The starting design was a helical minibinder of 78 residues, with its third and fourth helices laid against an EGF-like domain-containing protein from Amniota.

Starting design: SIDSLLEMLKDDKISEDEKIEVVDILFEIVPKIEKVNPKDYFEFRKVLIEMIKKKLKKELIEKMIKLINVYNEKLIKQ

Target: MLPLFFFFFFFPSRCLCTAGWTGPDCSEDINECDSEPCLNGATCYESVKQGQFVCICPPFYTGDFCHQRFSPCELPYNPCINNSTCLAQADGNPMCICKTGYEGTYCEVNSDECISHPCQNEGLCVDGVNSYRCSCQHGFTGTLCEMEINECLSRPCKNNGTCVDLINRFICNCAPGYYGSLCEIDINECETLPCLNGGSCINRLGGYQCFCSPGFTGIVHSLPQWGGLFHGF

Here is the predicted structure of the unmutated complex.
Amino acid sequence: MLPLFFFFFFFPSRCLCTAGWTGPDCSEDINECDSEPCLNGATCYESVKQGQFVCICPPFYTGDFCHQRFSPCELPYNPCINNSTCLAQADGNPMCICKTGYEGTYCEVNSDECISHPCQNEGLCVDGVNSYRCSCQHGFTGTLCEMEINECLSRPCKNNGTCVDLINRFICNCAPGYYGSLCEIDINECETLPCLNGGSCINRLGGYQCFCSPGFTGIVHSLPQWGGLFHGF
Amino acid sequence: SIDSLLEMLKDDKISEDEKIEVVDILFEIVPKIEKVNPKDYFEFRKVLIEMIKKKLKKELIEKMIKLINVYNEKLIKQ
């Protein structure tokens, strides 16, 4: 049994219904949603304008009829940046999972680890992703440039000279009878012949000592001599 | 700007008829965007979808649905 179709003969008259109206007297409103034009489980919403409709799309569908499937994580939709991971939420919105060192809803904010000024002793902080590095000034070391390099640890001063650590250098305070930047040179005070009256000269620590020649009495006083020179860089 | 107009749509002190005028302005602005940023699209869509869930005038709801579709087409075709 075929369904009965009512074919309205449109006689040549000017009584055709305007858009959005139907029935023998044009008093019946056409519901454009009755044809189910919205796809994929969308909600059809009749327009205020006769002959029109709008579709409310479910998650992951778009287009005027909700006919296009989309992913919020595929181009051109993906809003996540800086190599973040995009996940599609159940509501059709993207969720961005940031790499370490990034933040913000779309991972657009770089977390600058240098903001806290972690490098000491005027070390240069170089920001990295989820990290920083300190480039230390000369004479400093350690992860935060917190350690002064002690050049005296190698014991560079000779002949019992005292090493004084300075920033990025050292100096030697030489024992009496020595000089040079490392106290490596022995001052032989007897080479200048300091003893009077032909007395014998003996090189002593920090000076010389004279002994009287035969026929003279007393001990000639040894002249103090500076045993070292300070050399700085 | 689009962000200012979105804030007006969210403002409960703005009447529904004024919101219709805001949406009509957005219909003029959205097609003229030179390059659509996907984040701006999703922020825009989120605002309008939340408003569509409210009991608003049928005309306003219809215009907001159509506006989302206009913005979506702009993003796809750029």
């Amino acid at each position: 049994m075929l369904p009965l179709f009512f074919f309205f003969f449109f006689f040549p008259s000017r009584c055709l219904c305007t858009a959005g109206w139907t029935g023998p007297d044009c008093s019946e409103d056409i519901n454009e949603c009755d044809s189910e034009p919205c796809l994929n489980g969308a909600t059809c919403y009749e327009s205020v304008k006769q002959g029109q409709f709008v579709c409310i799309c479910p998650p992951f569908y778009t287009g005027d009829f909700c006919h296009q499937r989309f992913s919020p994580c595929e181009l051109p939709y993906n809003p996540c940046i800086n190599n973040s991971t995009c996940l599609a939420q159940a509501d059709g919105n993207p969720m961005c999972i940031c790499k370490t060192g990034y933040e913000g809803t779309y991972c657009e904010v770089n977390s600058d680890e240098c903001i806290s000024h972690p490098c000491q002793n005027e070390g240069l902080c170089v920001d990295g992703v989820n990290s920083y590095r300190c480039s230390c000034q000369h004479g400093f070391t350690g992860t935060l440039c917190e350690m002064e390099i002690n050049e005296c640890l190698s014991r560079p001063c000779k002949n019992n000279g005292t090493c004084v650590d300075l920033i990025n250098r050292f100096i030697c305070n030489c024992a009496p009878g020595y000089y040079g930047s490392l106290c490596e040179i022995d001052i032989n005070e007897c080479e200048t012949l300091p003893c009077l009256n032909g007395g014998s000269c003996i090189n002593r620590l920090g000076g010389y000592q004279c002994f009287c020649s035969p026929g003279f009495t007393g001990i000639v006083h040894s002249l103090p001599q500076w045993g070292g020179l300070f050399h700085g860089f | 700007s689009i962000d200012s107009l979105l804030e007006m749509l969210k403002d409960d002190k703005i009447s529904e008829d004024e919101k219709i005028e805001v949406v009509d302005i957005l219909f003029e602005i959205v097609p003229k965007i030179e390059k659509v940023n996907p984040k701006d699209y999703f922020e825009f869509r989120k605002v309008l979808i939340e408003m569509i869930k409210k009991k608003l005038k049928k005309e306003l709801i219809e215009k907001m649905i159509k506006l989302i579709n206009v913005y979506n087409e702009k993003l796809i075709k750029q």

All structures and effects on binding described here were computed predictions, and none was measured at the bench.

Helix 3 set F42 among the rings of target F70, P72, Y77, P79 and P94. Helix 4 ran across target strand residues Y45, V54 and I56, then ended beside target P76 and Y77. Each variant was made from the baseline, meaning the best design up to that point, and all replacements were in the binder.

The first variant was P38F/K66A written as P38->F/K66->A. P38 had rested against target Y77, N78 and P79, while K66 had hydrogen-bonded to target Q52 and touched V54. The pair was predicted to be strongly deleterious. No reliable bound arrangement emerged, so contacts could not explain the result. A phenyl ring may have been too large for the proline's place, but the loss of the lysine could also have mattered.

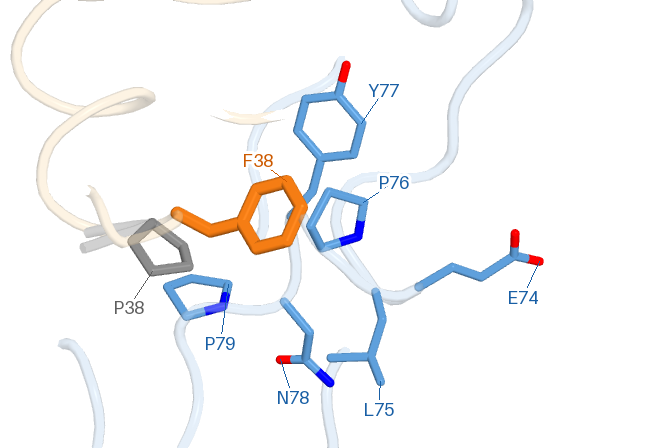
P38->F is overlaid on the earlier pose near target Y77, N78 and P79, with the old side chain gray, the new one orange and target residues blue. Each close-up shows one of several predicted models, with close polar atoms joined by dashes; the text counts only contacts that most of the models share.

K58->R/L75->A altered both ends of helix 4. K58 had lain against target Y45 and V48 and bonded to the E46 backbone, and L75 had covered target P76 and Y77. This too was predicted to be highly deleterious, and the binder could not be placed with confidence. Arginine keeps the charge, whereas alanine removes most of a hydrophobic side chain, making L75->A the likelier cause.

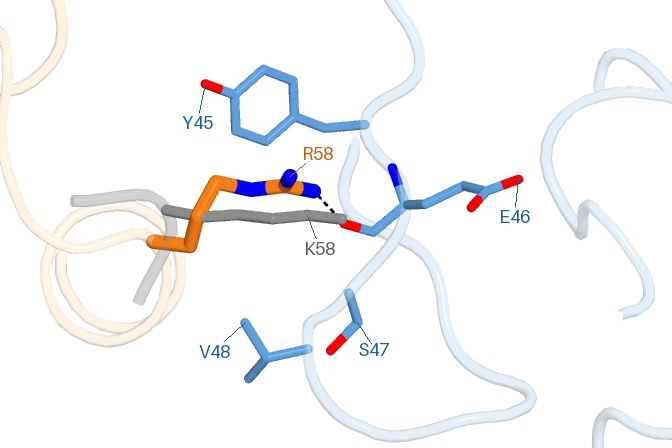
K58->R is shown beside target Y45, E46, S47 and V48.

In Y41->E/E62->Q, the outgoing tyrosine had touched target Y77. The outgoing glutamate had hydrogen-bonded to target S47 and the V48 backbone while leaning on V54. The prediction was again severely deleterious, with no dependable model of the complex. Burying a charge where a ring had been, or weakening the glutamate's hydrogen bonds, could each have been responsible.

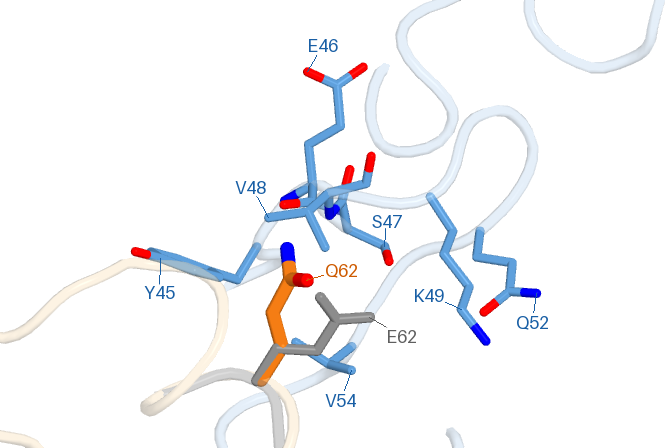
E62->Q is superimposed on the earlier pose near target S47, V48 and V54.

Next came I65->V/I76->K. I65 had sat on target V54 and I56, and I76 on target Y77. The combination was predicted to be beneficial and became the baseline. V65 only grazed target V54, C55 and I56, while K76 formed a hydrogen bond to target Q68. Binder N69 lost its bond to target D64 in this model. A flexible polar side chain may have suited the interface edge, or valine may have eased the fit against the strand; their effects were not separated.

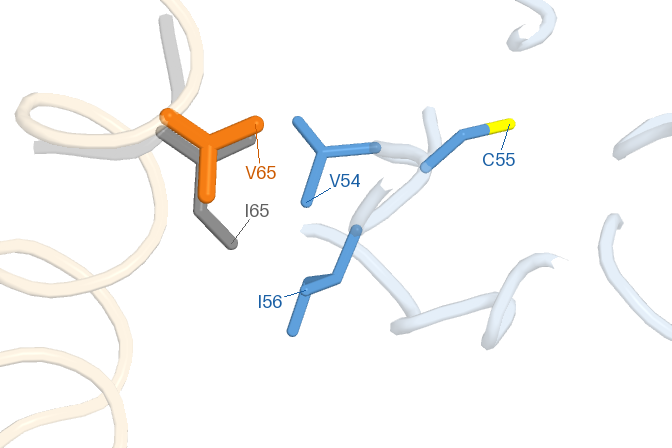
I65->V is shown against target V54, C55 and I56.

F42->W/K66->R changed the phenylalanine lodged among the target's prolines and aromatics, along with a lysine that now touched only target V54. A beneficial effect was predicted, and both replacements were carried forward. W42 kept contact with target F70, P72, P79 and P94 and added a hydrogen bond to the Y77 backbone. R66 stayed on target V54 and bonded to Q52. Either could have helped: tryptophan offers a broad ring with an NH donor that phenylalanine lacks, and arginine offers long reach to a polar partner.

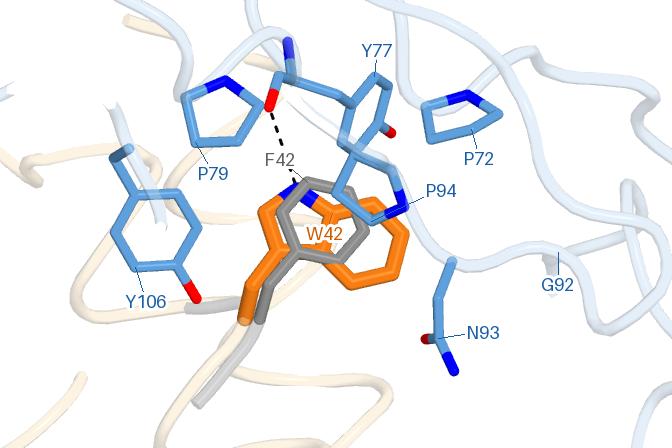
F42->W appears among target P72, Y77, P79 and P94.

I52->D replaced a helix 3 residue that had only brushed target I56. On its own it was predicted to be beneficial, and it joined the baseline. D52 hydrogen-bonded to target Y45 and lay against Y45 and I56. Farther along the helix, binder Y41 gained a bond to target T62 and contact with F70, and binder R45 bonded to the target Y61 backbone. Exchanging a bulky, little-used side chain for a smaller one may have let the helix settle, with the carboxylate's hydrogen bond a possible extra.

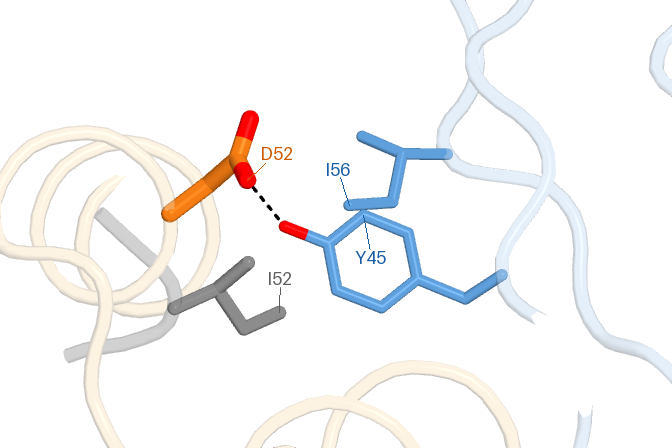
I52->D is shown with target Y45 and I56.

N37->L/K39->R involved a loop residue with no lasting target contact and a lysine resting on target Y106. The predicted effect was neutral, so the baseline stood. L37 did not engage the target either, and R39 remained on target Y106, while binder R45 lost its backbone bond. One long cationic side chain apparently served as well as another against that ring.

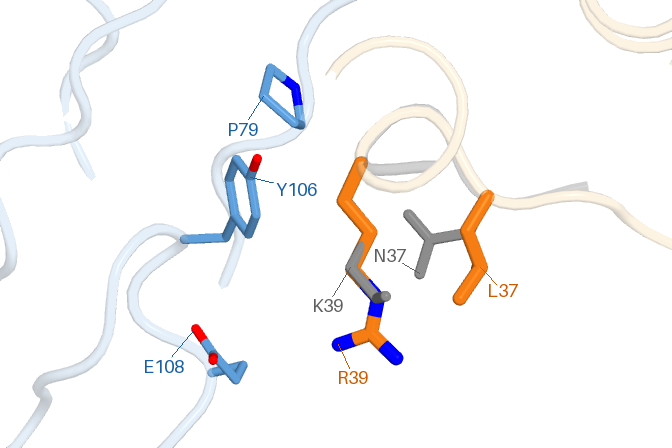
K39->R and N37->L are shown with target P79, Y106 and E108.

K39->M/L48->Y revisited the lysine on target Y106 and changed a leucine that had touched target I56. This variant was predicted to be deleterious. M39 reached target P79, I81 and Y106, Y48 stayed on target I56, and helix 4 gained hydrogen bonds. However, binder Y41 and W42 lost their packing against target F70 and Y77, respectively, and binder R45 lost its backbone bond. The added contacts may not have made up for a looser aromatic cluster.

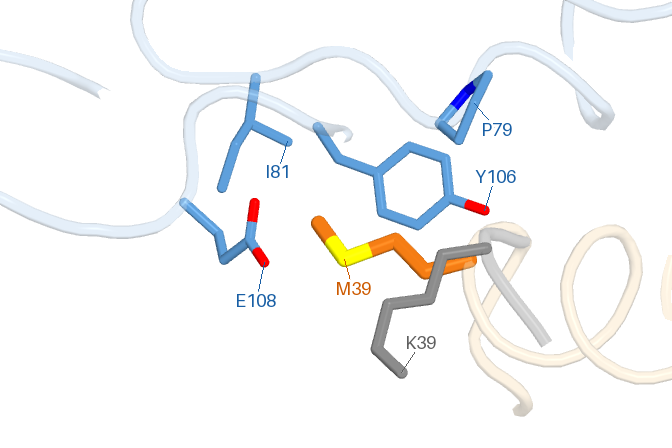
K39->M is drawn near target P79, I81 and Y106.

Before Y41->W/K58->R, the tyrosine had bonded to target T62 and touched F70 and Y77, and the lysine had contacted target Y45 and E46. The pair came out neutral in the prediction and was not kept. W41 lay against target T62, F70 and Y77 without the hydrogen bond. R58 preserved the bond to the target E46 backbone and touched V48. Aromatic packing thus seemed more important than the hydroxyl at binder position 41. The tolerance of R58 also pointed further toward L75->A as the earlier liability.

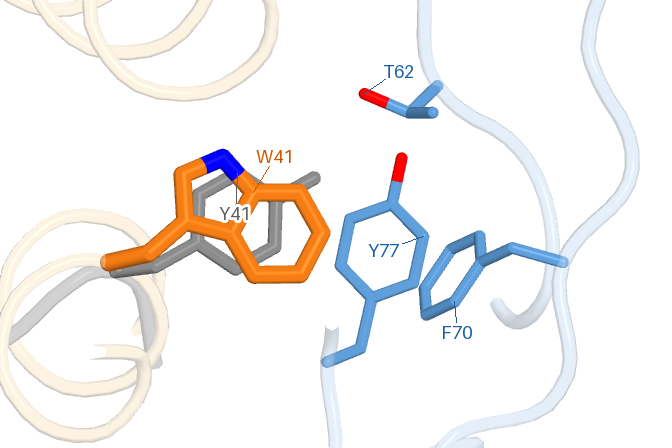
Y41->W is shown beside target T62, F70 and Y77.

L48->P/L75->I exchanged the leucine on target I56 and the leucine on target P76 and Y77. It was predicted to be strongly deleterious, leaving no trustworthy pose to inspect. Proline lacks a backbone NH and may have distorted helix 3, although the branching of isoleucine could also have spoiled the fit at the end of helix 4.

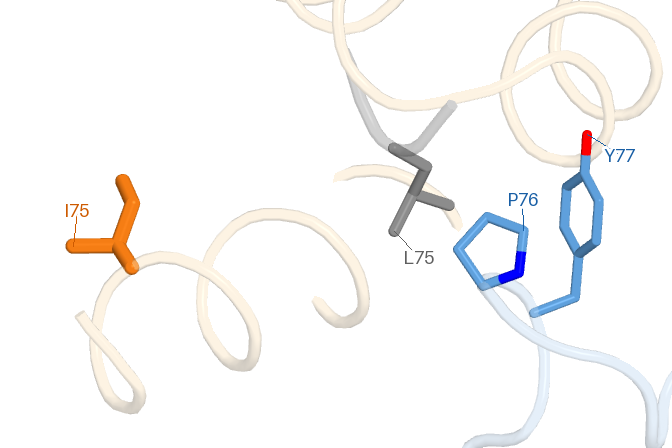
L75->I is overlaid on the earlier pose next to target P76 and Y77.

V65->W/L75->Y put aromatics where valine had touched target V54 and leucine had touched target P76 and Y77. A large deleterious effect was predicted. W65 shifted to target I56, and Y75 kept the leucine's partners. Binder Y41 lost its hold on target T62 and F70, suggesting that extra bulk on helix 4 had disturbed the seating of helix 3.

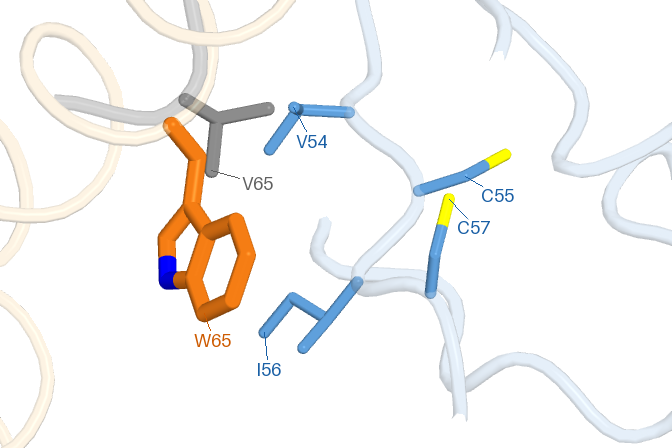
V65->W is shown along target V54, C55, I56 and C57.

The single replacement I61->Y enlarged a residue that had leaned on target Y45. It was predicted to be deleterious. The new tyrosine touched both target Y45 and I56, but binder L48 lost target I56, binder W42 lost its packing on target Y77, and binder R45 lost its backbone bond. The ring probably competed for space that was already well used.

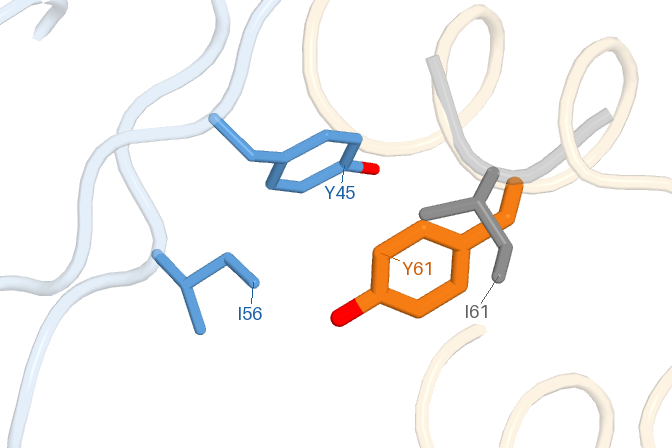
Binder I61->Y appears with target Y45 and I56.

In D52->P/N72->D, the original aspartate had bonded to target Y45 and touched I56, and the asparagine had bonded to target T62 and Y77. Together the replacements were predicted to be neutral, and the baseline was retained. P52 made no persistent contact, though binder K53 now reached target I56. D72 kept the asparagine's hydrogen bonds and added packing on target T62. Either these gains offset the loss, or the earlier benefit of D52 had owed more to removing isoleucine than to its own hydrogen bond.

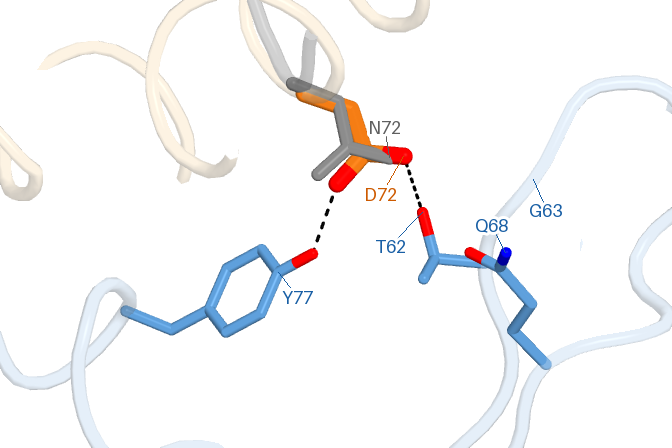
N72->D is shown among target T62, G63, Q68 and Y77.

V22->I modified helix 2 at a position with no stable target contact. The prediction was neutral. I22 likewise stayed clear of the target, as might be expected for a conservative change away from the interface, and it was not adopted.

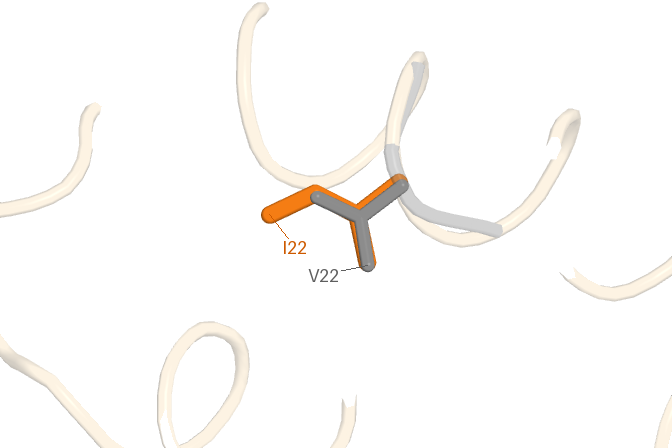
V22->I is shown with no target residue near enough to draw.

W42->V/K76->Y replaced the tryptophan in the target's proline-rich patch and the lysine bonded to target Q68. The outcome was predicted to be deleterious. V42 touched target P79, P94 and Y106 but no longer reached F70, P72 or Y77. Y76 merely skimmed target Q68, P76 and Y77. Valine was probably too small to fill the patch, though both positions gave up a hydrogen bond and either could have contributed.

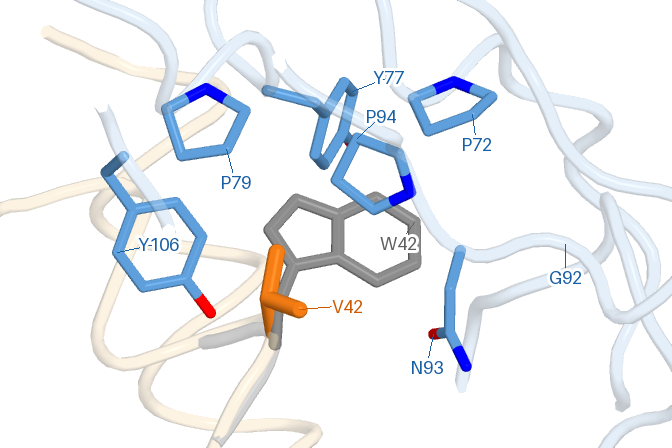
W42->V is drawn among target P72, Y77, P79, P94 and Y106.

L75->W changed only the leucine lying on target P76 and Y77. It was predicted to be severely deleterious. W75 had the same partners, yet binder Y41 lost target F70, binder L48 lost target I56, and binder R45 lost its backbone bond. The local contacts did not explain so large an effect, but the distant losses suggested that the bigger ring had shifted the binder.

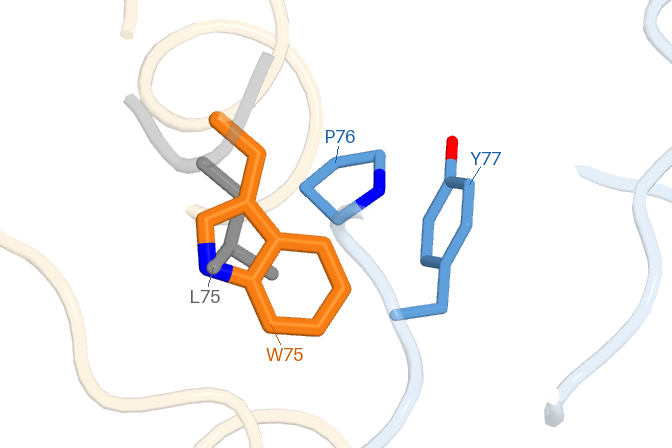
L75->W is shown against target P76 and Y77.

E43->K/V65->W reversed the charge of a residue hydrogen-bonded to target Y106 and enlarged the valine on target V54. The predicted effect was strongly deleterious. K43 scarcely reached target Y106, while W65 spread over target V54, C55 and I56. Binder Y41 lost target T62 and F70, just as in the other W65 variant. That repetition implicated crowding by tryptophan, although it was never tried alone and the glutamate's lost bond may have added to the cost.

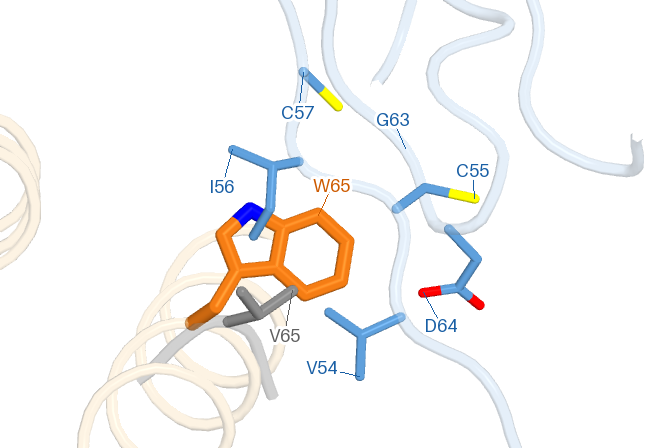
V65->W is drawn near target V54, C55, I56 and D64.

The best design overall was the baseline carrying F42->W/I52->D/I65->V/K66->R/I76->K. Together these replacements were predicted to be highly beneficial relative to the start, and the interface was modelled with confidence.

Final design: SIDSLLEMLKDDKISEDEKIEVVDILFEIVPKIEKVNPKDYWEFRKVLIEMDKKKLKKELIEKMVRLINVYNEKLKKQ

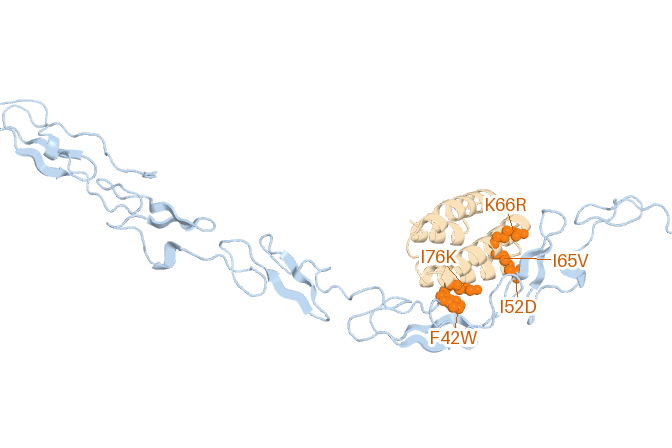
The whole final complex is shown with the target pale blue, the binder pale orange and the side chains that differ from the start as orange spheres.

For this target, the predictions favored a binder that gripped the region around target Y77 with aromatics. Binder position 42 suited tryptophan, which covered the target prolines and bonded to the Y77 backbone. Binder position 41 accepted tyrosine or tryptophan, and loss of its packing on target F70 recurred in deleterious variants. Nearby, binder P38 and L75 were best left in place, with the clearest evidence against tryptophan at 75.

Along target Y45, V54 and I56, the predictions favored modest side chains: binder L48, D52, I61 and V65. Polar binder residues completed the interface, pairing E43 with target Y106, E62 with target S47, R66 with target Q52, N69 with target D64, N72 with target T62 and Y77, and K76 with target Q68. Lysine or arginine served at binder positions 39 and 58.

The predictions argued against large aromatics at binder positions 61 and 75, and probably 65. On the weaker evidence of paired replacements, they also disfavored shrinking binder residue 42 or 75, an acid at 41 and proline at 48. They favored side chains that let both helices stay seated over those that simply touched more of the target.